# Minibinder variants against a TIGR03668 family oxidoreductase

Target, a TIGR03668 family PPOX class F420-dependent oxidoreductase from an Acidobacteriota bacterium (possibly a single domain): MALRVMALRIMPLRIMPLRIMPLRIMPLRIPGPFKKKLTSARVARLATMDGRSPYLVPVCFAFDGKHIYTAIDKKPKKSRVKELQRVRNIRVNPQVALILDEYDEDWSKLWYMLVRGPADLIKDSERDRSRAIQLLRRKYPQYRMGLLADDSQVIRITPEKIVCWGKP

Starting binder, 74 residues: MKKSEEEELDEFLDLEMDIRSELMDNGNSIKIYEKYIKKIKEKIKKIKNPKIRKFYEEFLEELKEEKEEAEKSQ

Predicted complex (target, then binder):
């Protein structure tokens, strides 16, 4: 049994047991309509936490078929400003969640996609960071206007658990 | 006719996404891995920009590693 996916409609708190997968070079299995949403959707919400408080922000993101990437906003003008909260959170607890959804007044068209897995900052490879930055610049031309620098930090999310619900 | 480095990177990214999509659509078939490993090896021979070639070489190694892992899971 590879993946238990349950459509969550109007959910009371129902917790499905997760199958503990052995080690993880596991190919992603995403239903086709939801795969298209990972490439076309413009905003996701990224959840991080440090063991005390959840932290939730809207993000732009890009998907390359294996990982999800989101950039860190430009640093404040001040030098040596504290790290952003989501960066500190990921260092303390790399497990993150990311959700995509779309509201429609016709509720038969509602859907969401919840991705959970570890995140890291791309540090060890300028090529990996450059690749991720180019993916983001392709999806969001606005980034080319100085909002995303070649040396910007990028969060890389490795999806491990995906819940797909609805009809996207 | 001479492509910029950015244009060559974009071509790589398109190819990478196309390959990943086909793998997902076909259950990450070992045959699909073998097809693209061969194709990427041939593509590398034609890449002149060493920065661009490195993207292809790293992707080739990823595909080989994923294929080996898929073989173990059978």
């Amino acid at each position: 049994m590879a993946l238990r996916v349950m459509a969550l409609r109007i959910m009371p708190l129902r917790i499905m047991p997760l199958r503990i997968m052995p080690l993880r070079i596991m190919p992603l299995r995403i239903p086709g309509p939801f795969k298209k949403k990972l490439t076309s959707a413009r905003v996701a919400r990224l959840a991080t936490m440090d063991g005390r408080s959840p932290y939730l922000v809207p993000v732009c993101f890009a998907f390359d078929g294996k990982h999800i990437y989101t950039a860190i906003d430009k640093k404040p003008k001040k030098s040596r400003v504290k790290e952003l909260q989501r960066v500190r959170n990921i260092r303390v607890n790399p497990q993150v969640a990311l959700i995509l959804d779309e509201y429609d007044e016709d509720w038969s068209k509602l859907w969401y996609m919840l991705v959970r897995g570890p995140a890291d900052l791309i540090k060890d490879s300028e090529r990996d960071r450059s690749r991720a930055i180019q993916l983001l610049r392709r999806k969001y031309p606005q980034y080319r206007m100085g909002l995303l620098a070649d040396d910007s930090q990028v969060i890389r999310i490795t999806p491990e658990k995906i819940v797909c619900w609805g009809k996207p | 006719m001479k492509k910029s480095e950015e244009e060559e990177l974009d071509e790589f990214l398109d190819l990478e996404m196309d390959i990943r999509s086909e793998l997902m659509d076909n259950g990450n078939s070992i045959k699909i891995y073998e097809k693209y490993i061969k194709k990427i090896k041939e593509k590398i021979k034609k890449i002149k920009n060493p920065k661009i070639r490195k993207f292809y070489e790293e992707f080739l190694e990823e595909l080989k590693e994923e294929k080996e892992e898929a073989e173990k899971s059978q």

The site comprised target residues I25 to I30, mostly in a loop, the helical K35, a loop from D64 to K66, and helical positions between E126 and R144. All structures and binding effects described here were computed, and none was measured.

A script chose the swaps and applied each set to the parent sequence, meaning the best design up to that point. The starting binder had no reliable pose on the target.

## R20I and F55S

The R20I/F55S variant, altered in helices 1 and 3, underperformed the parent sequence in predicted binding. It removed a positive charge and an aromatic ring. Neither design settled into a dependable pose, so contacts could not explain the difference. Both swaps were dropped.

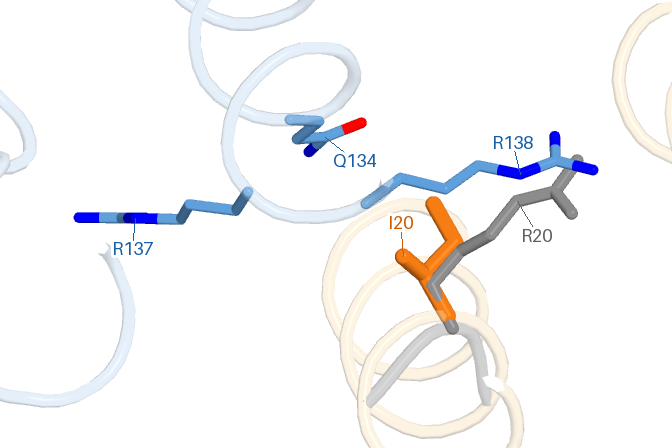
R20I near target Q134, R137 and R138, with the old binder overlaid on the new pose, the old side chain gray, the new one orange and target residues blue. Each close-up shows one of several predicted models, with close polar atoms joined by dashes; the discussion ignores those that don't recur across predictions.

## M17I

M17I, in helix 1, appeared to improve binding in the model. The complex now had a credible pose, with I17 resting against target D64. Isoleucine is branched and less flexible than methionine, which may have defined this face of the helix better, although there was no earlier pose to compare. M17I was carried forward.

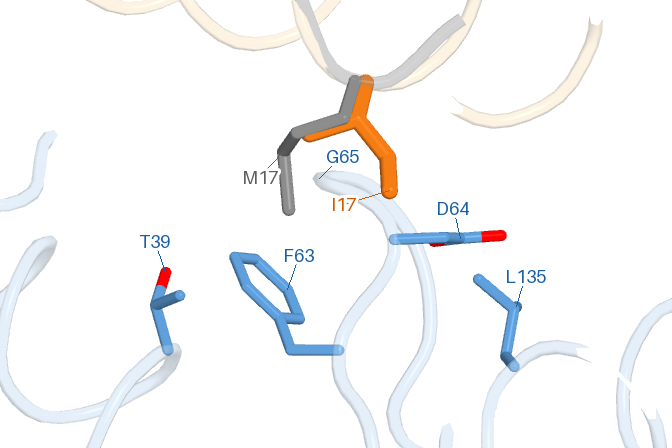
M17I with target T39, F63, D64, G65 and L135.

## L13E

Predicted binding by the L13E variant trailed far behind that of the parent sequence. In helix 1, L13 had nestled among target R131, Q134, L135 and R138, and with glutamate the pose became uncertain. Despite the two arginines, this spot probably needed a nonpolar group against L135 and the carbon stems of its neighbors. Leucine was retained.

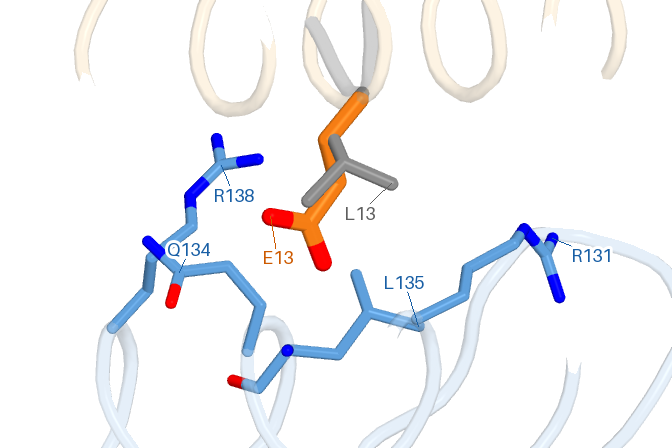
L13E overlaid on the parent's pose, with target R131, Q134, L135 and R138.

## D14E, E16D and G27Q

With D14E, E16D and G27Q, modelled binding deteriorated. In helix 1, D14 had formed a salt bridge with target R138, and E16 another with target R131 while lying near the like-charged D64. Loop residue G27 had only grazed target R29.

The variant had no trustworthy pose. Both acid swaps kept the charge but changed its reach, which may have disturbed the bridges, though G27Q could also have contributed. None was kept.

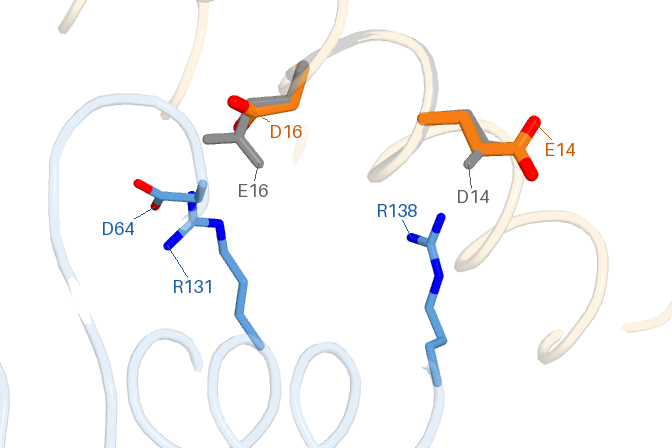
E16D and D14E overlaid on the parent's pose, with target D64, R131 and R138.

## S29Y

The S29Y variant outperformed the parent sequence in computed binding. In helix 2, serine had made no consistent target contact, whereas tyrosine lay against target M26 and P27. An aromatic ring suits the nonpolar surfaces of methionine and proline, and it may have anchored this end of the binder. Binder F12, R20 and L23 also gained packing, against target R131, D64 and P27 respectively. S29Y joined the parent sequence.

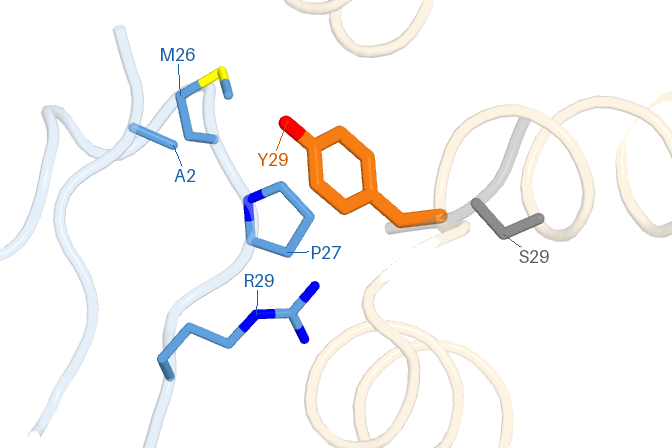
S29Y with target A2, M26, P27 and R29.

## N28D

N28D appeared to have essentially no effect on predicted binding. This binder loop position made no lasting target contact as either amide or acid, so the added charge presumably found no partner. Asparagine stayed.

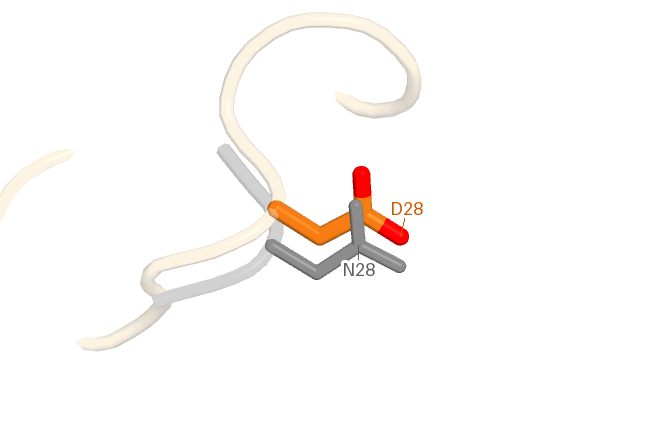
N28D, with no target residue close enough to be drawn.

## M24N, G27P and A70V

Modelled binding by the M24N/G27P/A70V variant surpassed that of the parent sequence. In helix 1, M24 had packed against target L28, I30, K35 and F63, with a backbone hydrogen bond to R29. N24 lost F63 but kept the rest, added packing on R29, and hydrogen-bonded to the backbone of target R29 and I30. A short amide is well suited to pairing with exposed loop backbone.

In the binder loop, P27 pressed against target R29, which glycine had only brushed. In helix 3, V70 reached target M26, where alanine had no regular contact. Elsewhere, binder E6 and D10 gained packing on target Q134 and binder L9 on S130, while binder R20 lost its packing on D64. All three swaps were adopted, and their contributions could not be separated.

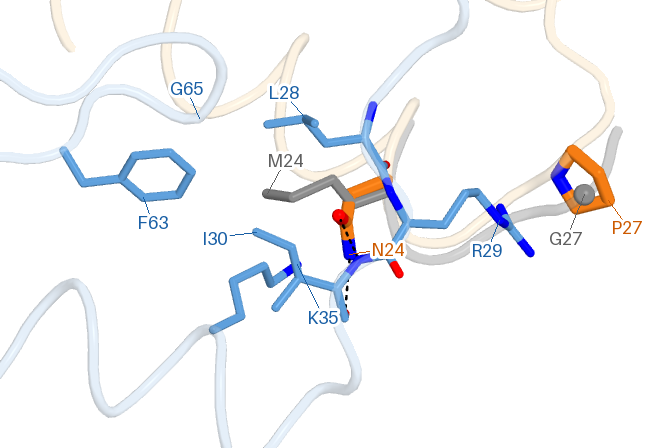
M24N and G27P with target L28, R29, I30, K35, F63 and G65.

## K51Y and E66W

With K51Y and E66W, both in helix 3, predicted binding deteriorated sharply. Binder K51 had packed and formed a salt bridge with target E126, and binder E66 had paired with target K66. The variant lacked a reliable pose. Each swap traded a complementary charge for a bulky neutral ring, so either or both could have been responsible. Both were discarded.

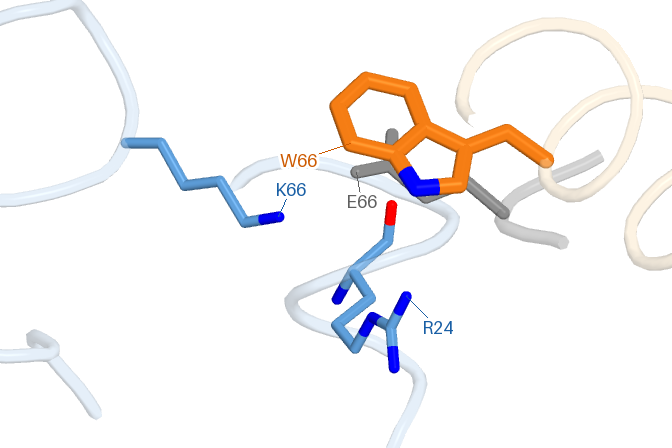
E66W with target R24 and K66.

## R20E

The R20E variant underperformed the parent sequence by a wide margin in modelled binding. In helix 1, R20 had lain along target G65 and K66 despite sharing the lysine's charge. Glutamate might have been expected to pair with K66, but no dependable pose remained. Arginine's long side chain may have mattered more than the repulsion, and an acid may have been unwelcome near target D64. R20 was retained.

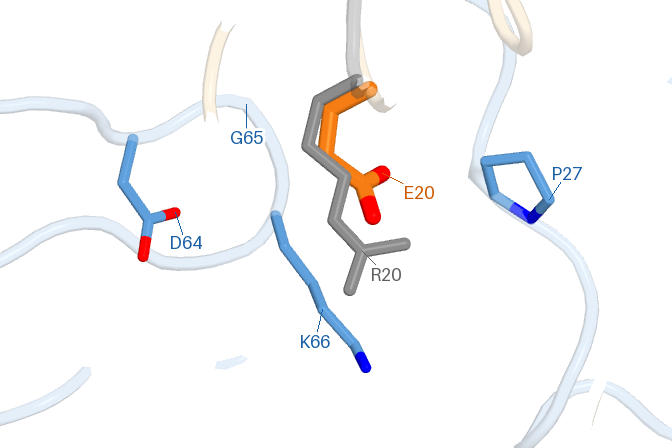
R20E with target P27, D64, G65 and K66.

## E16Q

E16Q, in helix 1, appeared to impair predicted binding. E16 had formed salt bridges with target R127 and R131. Glutamine still packed on R131 and hydrogen-bonded to it and to D64, but neutral bonds probably could not replace two charge pairs.

Binder D10, R20 and N24 picked up contacts with target R138, D64 and L28 respectively, while binder E6 lost its hold on Q134 and binder L9 left S130. The swap was dropped.

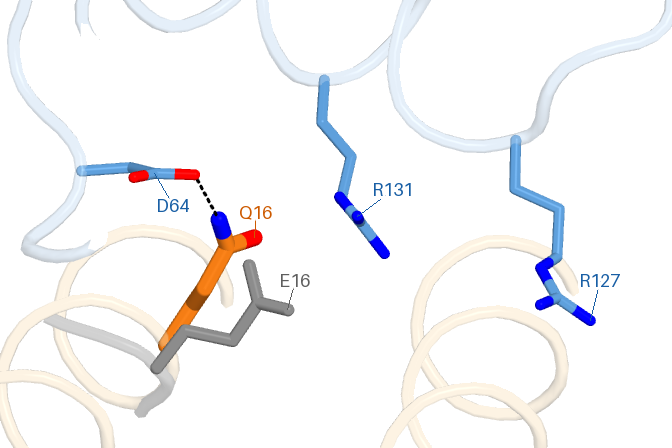
E16Q with target D64, R127 and R131.

## F12R

Computed binding by the F12R variant fell far short of that of the parent sequence. The ring of F12, in helix 1, had rested against target R127 and R131, and without it the pose became unreliable. Aromatic rings sit well against arginine, whereas a third positive charge there was likely repelled. Phenylalanine stayed.

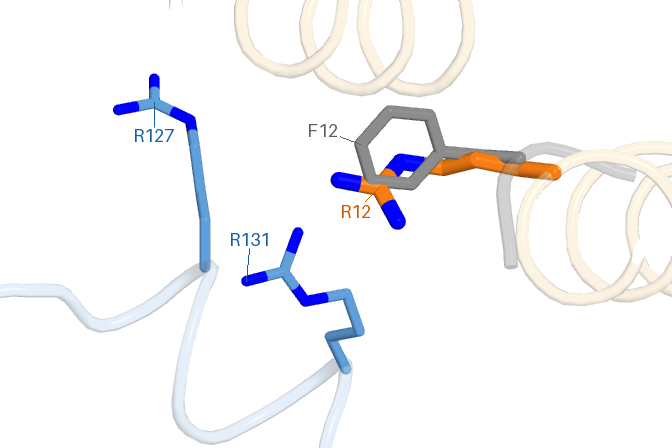
F12R with target R127 and R131.

## Y29R and E58R

With Y29R and E58R, modelled binding weakened. In helix 2, the new arginine gave up tyrosine's packing on target M26 and P27. It hydrogen-bonded to the backbone of target P27 and lay against the like-charged target R29. In helix 3, R58 still touched target R127, but repulsion replaced the salt bridge of E58.

Among other shifts, binder L9, D10 and F12 lost packing on target S130, Q134 and R127 respectively, and binder D10 gained some on R138. Either new positive charge could explain the decline, and neither was kept.

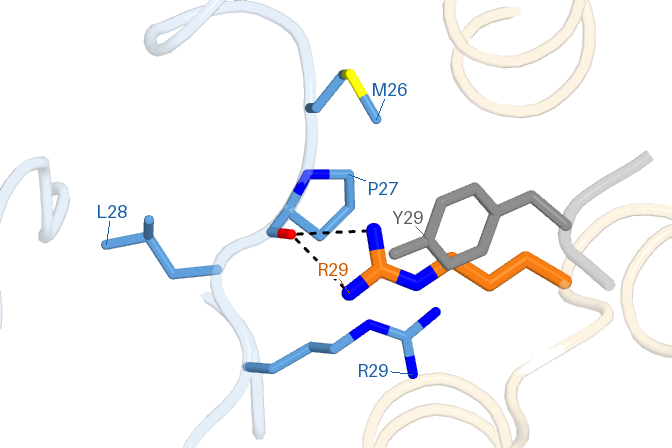
Y29R with target M26, P27, L28 and R29.

## L13I and K54R

The L13I/K54R variant outperformed the parent sequence in predicted binding. In helix 1, I13 kept leucine's nonpolar contact with target R131, Q134 and L135. In helix 3, R54 formed a salt bridge with target E126, where lysine had no steady partner. Binder F12 lost its packing on R131. The added bridge was a plausible source of the gain, but neither swap was tested alone. Both were carried forward.

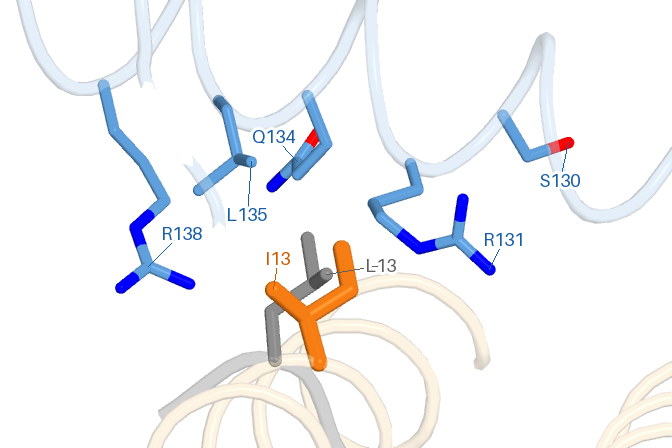
L13I with target S130, R131, Q134, L135 and R138.

## D10T, R20K and E69D

D10T, R20K and E69D together appeared to impair modelled binding severely. In helix 1, D10 had packed and hydrogen-bonded with target Q134 and bridged to R138, while R20 had lain against target G65 and K66. In helix 3, E69 had touched target I25.

No credible pose survived. Threonine removed a charge, lysine lacked arginine's flat tip, and aspartate shortened the reach, so the cause could not be pinned to one swap. All were dropped.

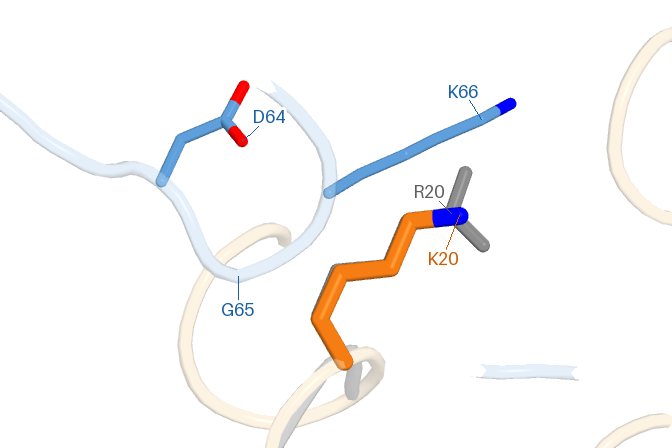
R20K overlaid on the parent's pose, with target D64, G65 and K66.

## E6N and V70I

Predicted binding by the E6N/V70I variant resembled that of the parent sequence. In helix 1, N6 kept the hydrogen bond to target Q134 but lost glutamate's packing there and its salt bridge to R144. In helix 3, V70 had by now only skimmed target I25, and I70 lightly touched I25, M26 and P27. Either both positions were tolerant or the effects offset each other. The parent sequence was unchanged.

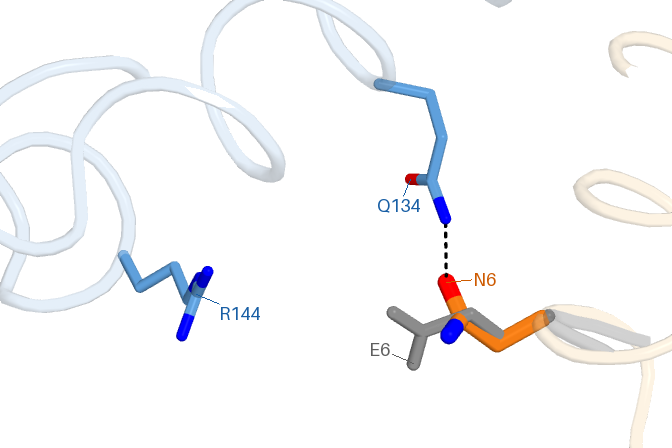
E6N with target Q134 and R144.

## Final design

The best design carried L13I, M17I, M24N, G27P, S29Y, K54R and A70V. Its predicted binding was far better than that of the starting binder, and its interface was modelled with confidence.

Final sequence: MKKSEEEELDEFIDLEIDIRSELNDNPNYIKIYEKYIKKIKEKIKKIKNPKIRRFYEEFLEELKEEKEEVEKSQ

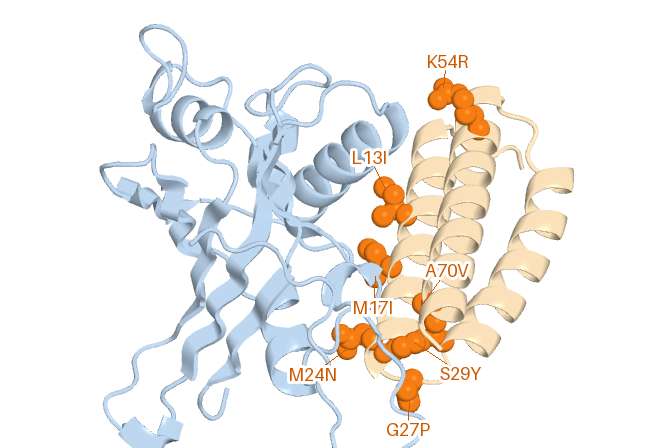
The final complex, with the target pale blue, the binder pale orange and side chains that differ from the start shown as orange spheres.

## What the predictions favored

Binder helix 1 carried most of the interface. The predictions favored an aromatic ring at 12 against target R127, a branched nonpolar residue at 13 against L135, isoleucine at 17 beside D64, and arginine at 20 along G65 and K66. At the target's 26–30 loop they favored binder Y29 for nonpolar packing and, as part of a joint change, N24 for backbone hydrogen bonds and P27 for packing.

Complementary charges surrounded these contacts, although only binder E16, paired with target R127 and R131, was tested alone. Binder D10 and D14 met target R138, binder D25 met K35, and binder E58, E62 and E66 served R127 and K66. Binder K51 and R54 paired with target E126.

The predictions disfavored an acid at binder position 13 or 20, arginine at 12 and loss of the charge at 16. Grouped swaps also cautioned against adding positive charges beside target arginines, replacing salt bridges with aromatics, or changing the length of paired acids.